The binder covered a face of the toxin RelG made of β-strands, with helices alongside and loops at the edges. This surface mixed hydrophobic side chains, charged groups and backbone available for hydrogen bonding.

RelG sequence: MKVYQVALERNAQKTLKKMDPQQARIIMAWIKKNLVGTDDPRRHGKGLVANHSGEWRYRIGDYRLIADIQDETITILILEIGHRRDIYK

Starting nanobody (VHH): QVQLVESGGGMVQPGGSLRLSCAASGFDVETHLMSWVRRAPGKGPEWVSTISELGLFEYYADSVKGRFTISRDNAKNTLYLQMNSLKPEDTALYYCARLEFKKGRGARLSYWGQGTQVTVSS

Predicted structure:
Amino acid sequence: MKVYQVALERNAQKTLKKMDPQQARIIMAWIKKNLVGTDDPRRHGKGLVANHSGEWRYRIGDYRLIADIQDETITILILEIGHRRDIYK
Amino acid sequence: QVQLVESGGGMVQPGGSLRLSCAASGFDVETHLMSWVRRAPGKGPEWVSTISELGLFEYYADSVKGRFTISRDNAKNTLYLQMNSLKPEDTALYYCARLEFKKGRGARLSYWGQGTQVTVSS
Repeated sequence: MKVYQVALERNAQKTLKKMDPQQARIIMAWIKKNLVGTDDPRRHGKGLVANHSGEWRYRIGDYRLIADIQDETITILILEIGHRRDIYK
Repeated sequence: QVQLVESGGGMVQPGGSLRLSCAASGFDVETHLMSWVRRAPGKGPEWVSTISELGLFEYYADSVKGRFTISRDNAKNTLYLQMNSLKPEDTALYYCARLEFKKGRGARLSYWGQGTQVTVSS
């Protein structure tokens, strides 16, 4: 079976627990629809060109997800979730 | 010290139900990807189901979809697998497992329990 699973790093977990529950629900629904079980984790979003670790950015309205797409383990690891105004790189 | 202890297996007729438990100690099940994996006689391990951190995502192997439900109880620090409409091909030793992922690294299978036997026969 070649379907990606989604994991959340501790910082992403903390952000989801702290944010507005309705906004968290929207973000999680988007992840479930577009990332959980996908065979193409890069269908959405954009790669971070300066990063060789496979970091990827997804956009959900005014929010951004930063992910590490780990093809060897068929896993999308969500590193960070934040409002576009709060995510600085 | 991390431990996973499976229980709730047994012998059941086709069409029956069982609920497996996986008691965890040494860590919070809520903060890790947790899976059920089974090993049928003479076969290698087969992934069954996974529940994500915070319980936000659940998914299942096609062979068990619609019949099995993964869940957890954070207060008891316990993972569950409700198995309904059991078939002879579900006969296996069932393990719970903790997965851990790190940035820039592949997945690491951290711990397994000793397993609990499920036997489905007439």

Numbering runs sequentially along each chain, without an antibody scheme. Every structure and binding outcome here was computed, not measured. At each step a script made changes to the baseline, the best design so far. Changed residues always belong to the binder, and their contact partners to RelG.

## Step 1: Positions 30 and 54

Glu30→Met replaced a CDR1 salt bridge to RelG Lys17, and Leu54→Asp replaced CDR2 packing against Gln13 and Lys17. The pair was a predicted loss for binding and was dropped. No reliable pose emerged. Removing a charge pair or putting a carboxylate into a packed site could each have been responsible.

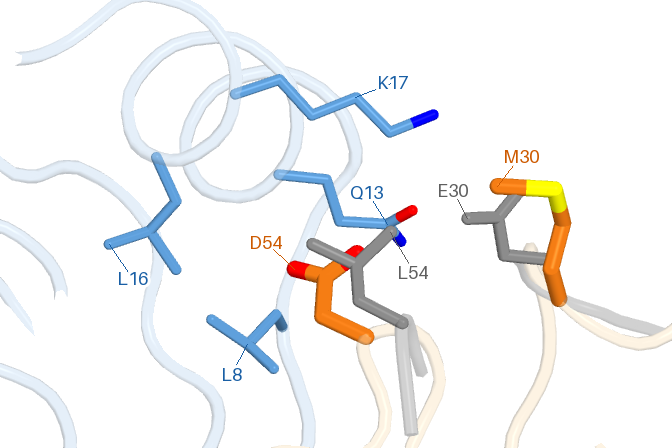
Leu54→Asp and Glu30→Met laid onto the baseline pose, with old side chains gray, new ones orange, and RelG Leu8, Gln13, Leu16 and Lys17 blue. Only one of the repeated predictions is pictured each time, with dashes for its possible hydrogen bonds; the description keeps to bonds found in a majority of the models.

## Step 2: Positions 57 and 106

Phe57→Tyr added a hydroxyl to a CDR2 ring lying against RelG Val6, Ile31, Lys32 and Val36. Gly106→Ser altered a CDR3 residue that grazed Gln70 and Thr73. By prediction, the pair probably improved binding, and it entered the baseline. Tyr57 still packed against Val6 and Val36 and added a hydrogen bond to the Val6 backbone, which plausibly outweighed the packing it gave up.

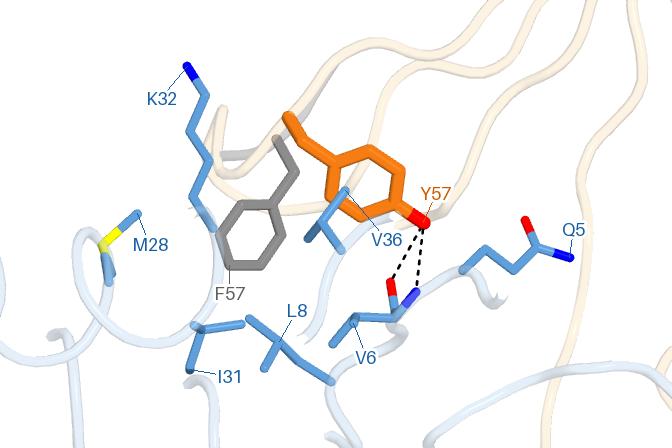
Phe57→Tyr among RelG Val6, Ile31, Lys32 and Val36.

## Step 3: Positions 53, 56, 57 and 107

Glu53→Asp and Tyr57→His altered residues hydrogen-bonded to the backbone of RelG Leu8 and Val6, respectively. Leu56→Val shortened a contact with RelG Met28 and Ile31, and Ala107→Arg enlarged one with Thr73. Under this variant, predicted interaction was strongly disfavored, and the baseline stood. The binder could not be placed reliably, perhaps because three smaller CDR2 side chains no longer reached their partners.

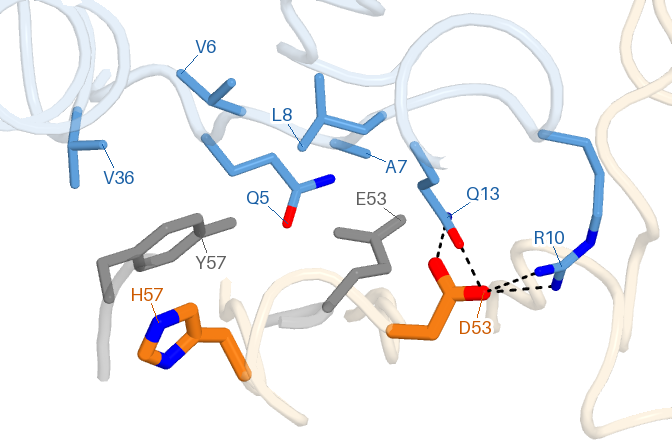
Glu53→Asp and Tyr57→His near RelG Val6, Leu8, Gln13 and Val36.

## Step 4: Positions 53 and 54

Glu53→Gln neutralized a residue against RelG Ala7, Leu8 and Gln13, while Leu54→Met lengthened one against Gln13 and Leu16. The computed effect on binding was favorable, and both were kept. Gln53 preserved its packing and the Leu8 backbone bond, Met54 also reached Lys17, and binder Tyr59 gained a bond to the Gly37 backbone. An amide is easier to bury than a carboxylate, and methionine adapts to uneven surfaces, so either change may have helped.

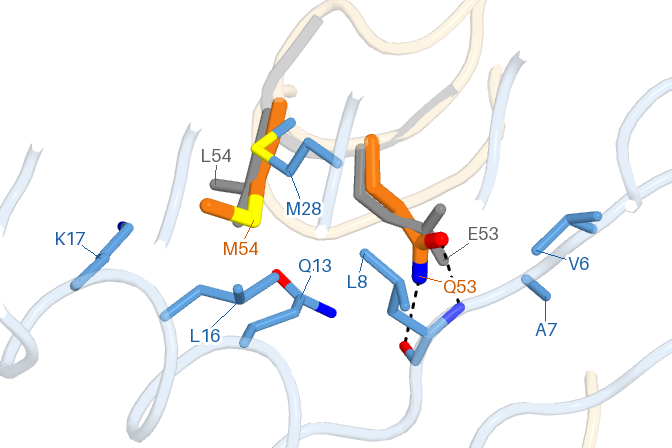
Glu53→Gln and Leu54→Met with RelG Leu8, Gln13, Leu16 and Lys17.

## Step 5: Positions 32 and 103

His32→Tyr changed a residue with no stable contact. Lys103→Arg changed one that lay against RelG Leu79 and formed a salt bridge with Glu55. Together they were a predicted gain for binding and joined the baseline. Arg103 kept Leu79 and bridged both Glu55 and Glu80, as a broad guanidinium group can. That seemed the likelier cause, since Tyr32 only brushed Arg10, but neither change was tried alone.

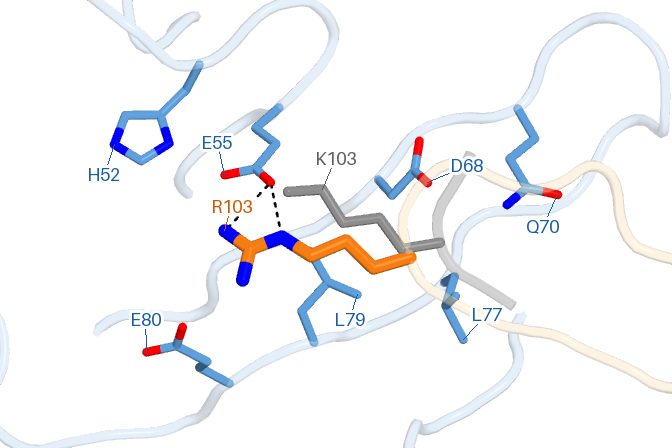
Lys103→Arg beside RelG Glu55, Leu79 and Glu80.

## Step 6: Positions 105 and 106

Arg105→Ser shortened a residue whose backbone bonded to RelG Gln70, and Ser106→Ala trimmed one skimming Gln70, Glu72 and Thr73. They probably made no difference to modelled binding and were not retained. Ser105 made the same bond and Ala106 stayed peripheral, suggesting that the main chain did the work at 105.

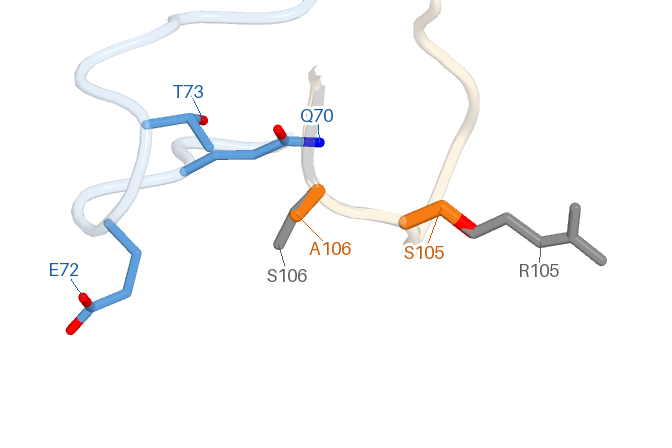
Arg105→Ser and Ser106→Ala near RelG Gln70, Glu72 and Thr73.

## Step 7: Positions 31 and 107

Thr31→Glu and Ala107→Arg put charges on residues whose backbones bonded to RelG Gln13 and Gln70, respectively. Interaction with the target was predicted to be disfavored, so neither was kept. Glu31 held its bond and added a salt bridge to Arg10, but Arg107 lost its bond and merely grazed Thr73. Binder Tyr59 also lost a bond to the Tyr4 backbone. These losses may have outweighed the new charge pair.

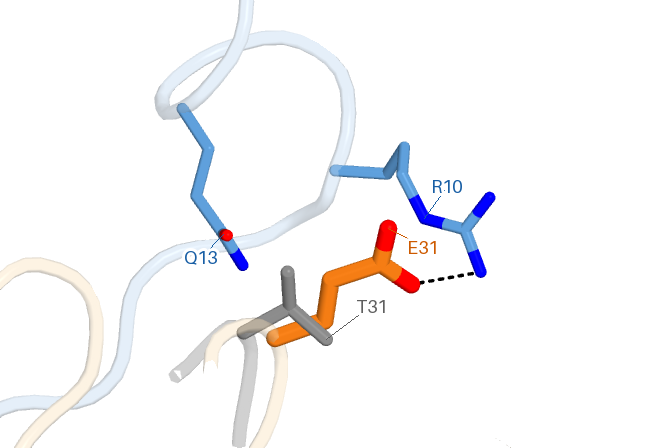
Thr31→Glu with RelG Arg10 and Gln13.

## Step 8: Positions 31 and 33

Thr31→Glu, at the backbone link to RelG Gln13, came with Leu33→Ile, at a side chain covering Gln5, Val6 and Ala7. The predicted effect on binding was detrimental, and the baseline stood. Glu31 again paired with Arg10, while Ile33 touched only Ala7 and binder Tyr59 lost contact with Tyr4, Gln5 and Val36. Looser contact around Tyr59 was a possible cause, though neither change could be singled out.

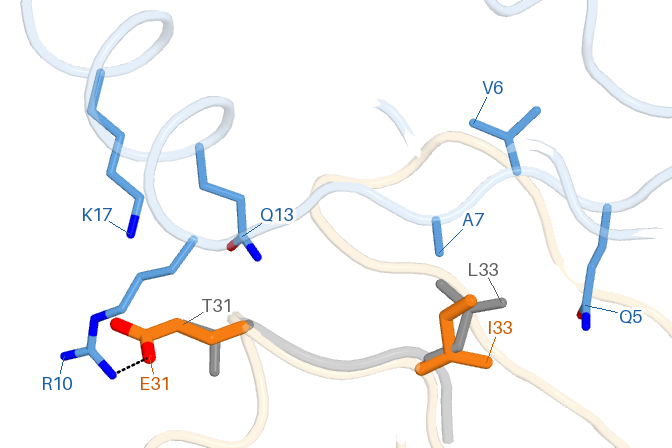
Leu33→Ile and Thr31→Glu near RelG Gln5, Ala7, Arg10 and Gln13.

## Step 9: Positions 33, 55, 58 and 102

Leu33→Ile again altered the contact with RelG Gln5, Val6 and Ala7. Gly55→Asp and Glu58→Thr changed residues without steady partners, and Lys102→Ile changed one lightly touching Asp68, Gln70 and Leu77. The set was a computed gain for binding, and all four were carried forward. Ile33 met only Ala7, Asp55 and Thr58 stayed unengaged, and the Ile102 backbone bonded to Gln70. Binder Gln53, Met54 and Leu56 picked up packing while other contacts lapsed, leaving no clear single cause.

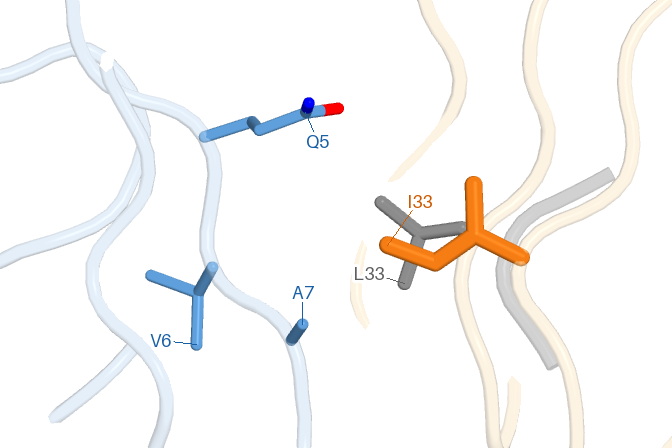
Leu33→Ile with RelG Gln5, Val6 and Ala7.

## Step 10: Positions 30, 31, 54 and 103

Glu30→Lys and Arg103→Gln replaced the salt-bridge partners of RelG Lys17 and Glu55. Thr31→His altered a contact with Arg10 and Gln13, and Met54→Leu one with Leu8, Gln13, Leu16 and Lys17. By prediction, the set probably impaired binding severely, and it was discarded. Lys30 sat near the like-charged Lys17, Gln103 offered Glu55 only a hydrogen bond, and Leu54 shifted to Met28. His31 gained a bond to Arg10, apparently too little to offset poorer charge matching and packing.

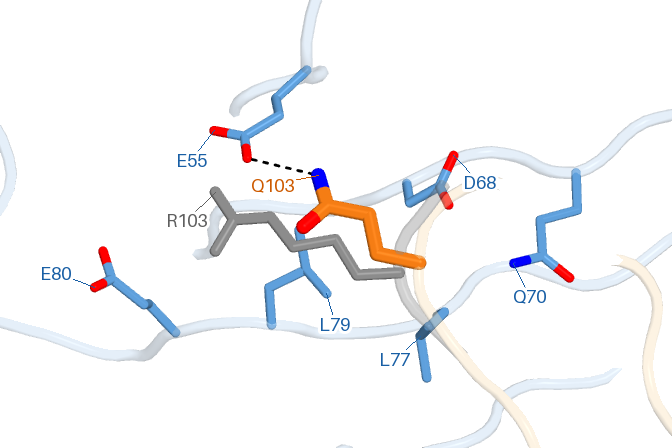
Arg103→Gln among RelG Glu55, Asp68, Leu79 and Glu80.

## Step 11: Positions 31 and 99

Thr31→Glu changed the residue against RelG Arg10 and Gln13, and Leu99→Ile changed one with no lasting contact. Under this variant, predicted interaction was unaffected, and the baseline stayed. Ile99 remained off the interface. Glu31 formed its Arg10 salt bridge, which perhaps only repaid the cost of shedding water.

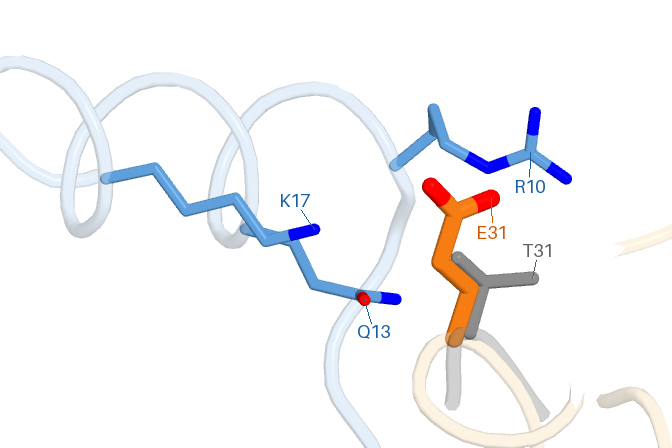
Thr31→Glu beside RelG Arg10, Gln13 and Lys17.

## Step 12: Positions 33 and 106

Ile33→Val and Ser106→Gly cut back side chains resting on RelG Ala7 and Glu72, respectively. The modelled effect on binding was strongly detrimental, and both were dropped. Val33 scarcely reached Ala7, and the Gly106 backbone bonded to Gln70 while binder Arg105 lost that bond. Since the starting design also had glycine at 106, underfilling at 33 seemed the stronger suspect, though a looser CDR3 could have contributed.

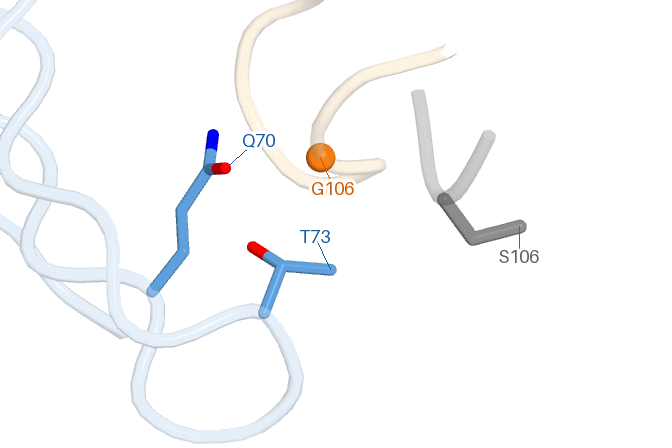
Ser106→Gly near RelG Gln70 and Thr73, with the old binder laid onto the new pose.

## Step 13: Positions 53 and 102

Gln53→Phe replaced the amide that bonded to the RelG Leu8 backbone between Ala7 and Gln13. Ile102→His changed a residue linked through its backbone to Gln70. The pair was a large predicted loss for binding and was rejected. No dependable pose was found. Phenylalanine cannot make the amide's hydrogen bond and may have crowded the site.

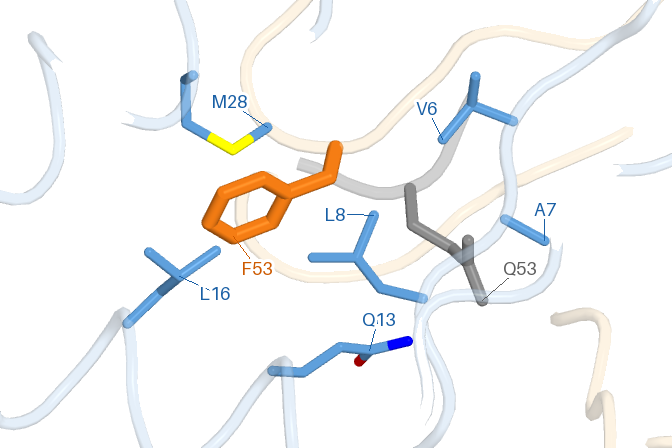
Gln53→Phe with RelG Ala7, Leu8 and Gln13.

## Step 14: Positions 54 and 102

Met54→Val shortened the side chain spanning RelG Leu8, Gln13, Leu16 and Lys17, and Ile102→Tyr enlarged the residue backbone-bonded to Gln70. They probably impaired modelled binding greatly, and neither was kept. Tyr102 preserved its bond, whereas Val54 only grazed Leu8, pointing to lost reach at 54 as the likelier cause.

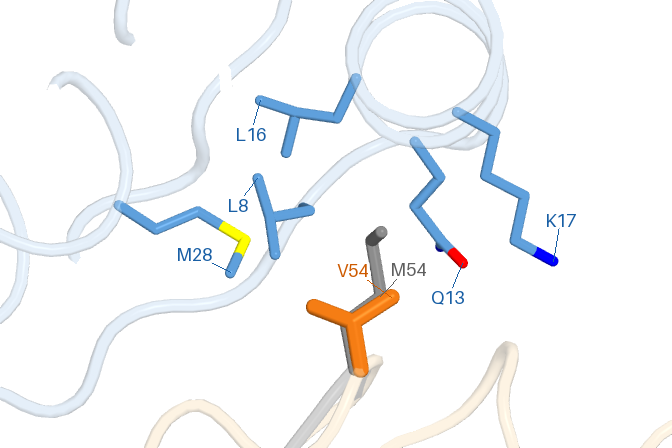
Met54→Val among RelG Leu8, Gln13, Leu16 and Lys17.

## Step 15: Positions 33 and 59

Ile33→Tyr put a ring at the contact with RelG Ala7. Tyr59→His altered a residue that lay against Val36 and bonded to the Gly37 backbone. Computed interaction with the target was heavily disfavored, and the baseline held. Without a trustworthy pose the cause stayed uncertain, but tyrosine may have been too bulky at 33, or histidine too short at 59.

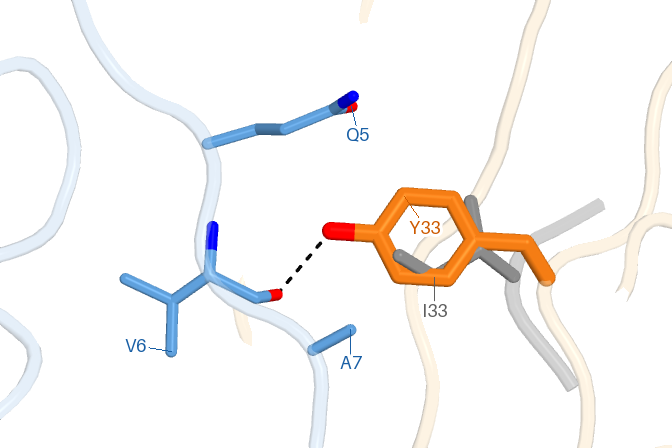
Ile33→Tyr near RelG Gln5, Val6 and Ala7.

## Step 16: Positions 31 and 108

Thr31→Glu, at the contact with RelG Arg10 and Gln13, accompanied Arg108→Pro, at a residue just brushing Thr73. The predicted effect on binding was neutral, and neither was adopted. Pro108 stayed marginal and Glu31 bridged both Arg10 and Lys17. Any benefit may have been offset by losses elsewhere, including binder Arg105's bond to Gln70.

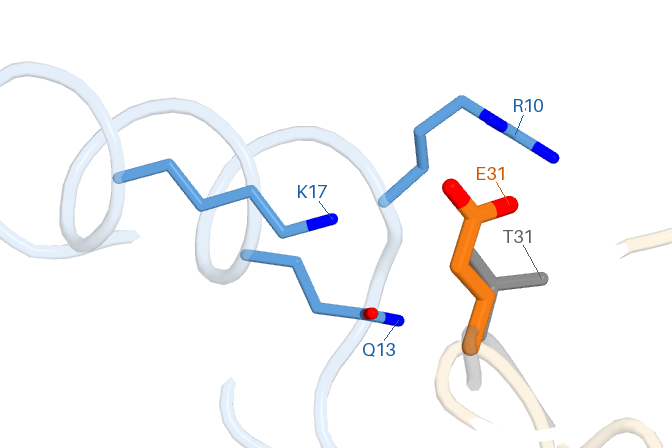
Thr31→Glu with RelG Arg10, Gln13 and Lys17.

## Step 17: Positions 31, 100, 107 and 108

Thr31→Glu again changed the neighbor of RelG Arg10 and Gln13. Glu100→Lys altered a residue without stable contacts, while Ala107→Arg and Arg108→Pro altered two that skimmed Thr73. The set was binding-neutral in the prediction and was not retained. Glu31 took over the Lys17 salt bridge from binder Glu30, and the other three remained peripheral. Unlike in step 7, Ala107 had no bond to lose, which may explain why arginine was tolerated.

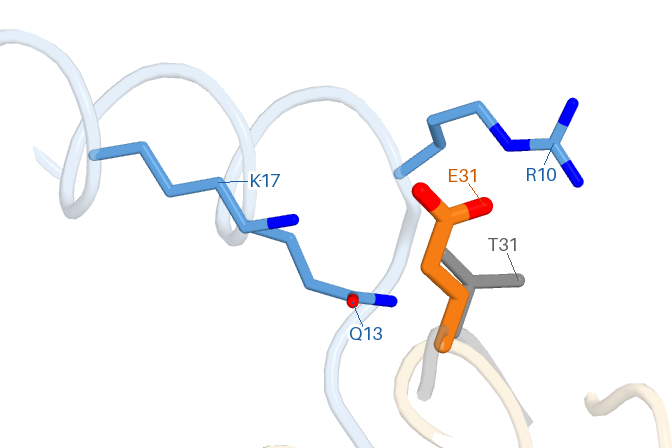
Thr31→Glu near RelG Arg10, Gln13 and Lys17.

## Step 18: Positions 50, 57, 59 and 102

Tyr57→Asn and Tyr59→Arg removed rings that packed against RelG Val36 and bonded to the Val6 and Gly37 backbones. Thr50→Asp changed a faint contact with Gln5, and Ile102→Val a residue backbone-bonded to Gln70. As modelled, they probably impaired binding severely, and all were dropped. Asp50 and Val102 behaved as before. Asn57 still met Val36 and Arg59 lay against Gln5, but both tyrosine hydrogen bonds vanished, plausibly the main cost.

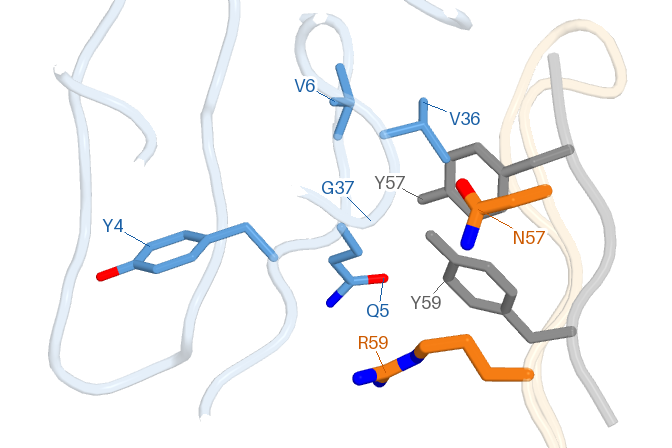
Tyr57→Asn and Tyr59→Arg beside RelG Gln5, Val6, Val36 and Gly37.

## Step 19: Positions 33 and 105

Ile33→Leu reshaped the contact with RelG Ala7, and Arg105→Glu reversed the charge of a residue backbone-bonded to Gln70. Under this variant, interaction was expected to be unaffected, and the baseline remained. Leu33 reached Gln5 as well as Ala7, and Glu105 kept the bond, again suggesting that the side chain at 105 mattered little.

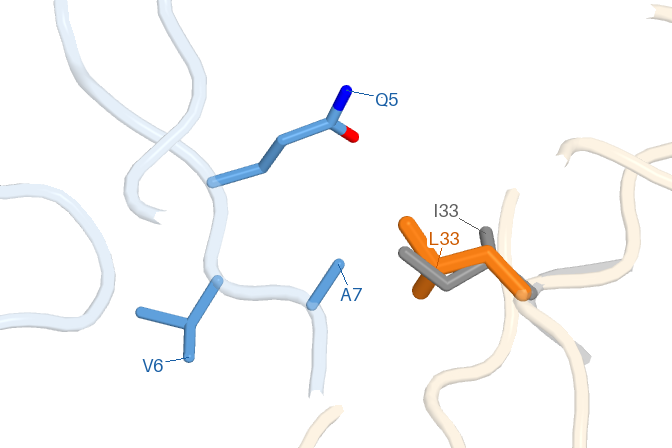
Ile33→Leu with RelG Gln5, Val6 and Ala7.

## The resulting design

The best design came from step 9 and combined the changes of steps 2, 4, 5 and 9. Its interface was modelled with confidence, and its predicted binding was far better than the starting nanobody's.

Final sequence: QVQLVESGGGMVQPGGSLRLSCAASGFDVETYIMSWVRRAPGKGPEWVSTISQMDLYTYYADSVKGRFTISRDNAKNTLYLQMNSLKPEDTALYYCARLEFIRGRSARLSYWGQGTQVTVSS

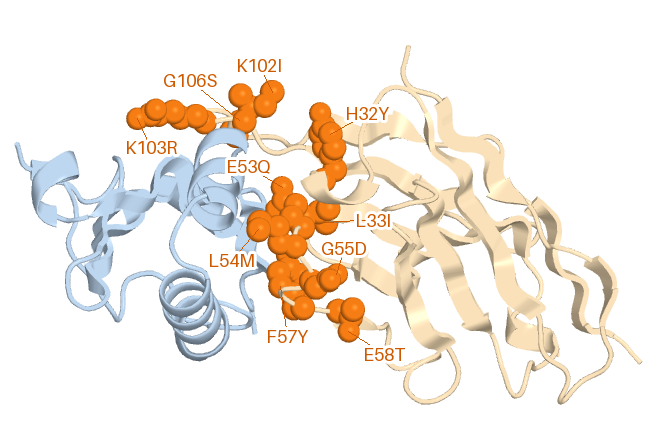
The final complex, with RelG pale blue, the binder pale orange and side chains that differ from the start as orange spheres.

The predictions favored a CDR2 that combined packing with hydrogen bonds to RelG's backbone: Gln53 to Leu8, Tyr57 to Val6 and Tyr59 to Gly37. Beside these, the binder's flexible Met54 reached from RelG Leu8 to Lys17, and Leu56 covered RelG Met28 and Ile31. Binder position 33 suited leucine or isoleucine over Ala7.

They also favored matched charges, with a CDR1 acid facing RelG Lys17 and binder Arg103 facing Glu55. CDR3 laid Phe101, never varied, against Ala7 and Leu77, and held Asp68 and Gln70 through its backbone, leaving position 105 tolerant of different side chains. An extra acid at binder position 31 brought no predicted gain in any combination.

Because changes always came in groups, the warnings are inferences. The predictions argued against valine or tyrosine at 33, aspartate or phenylalanine at 53, short side chains at 54, replacing the tyrosines at 57 and 59, and breaking the charge pairs with RelG Lys17 and Glu55.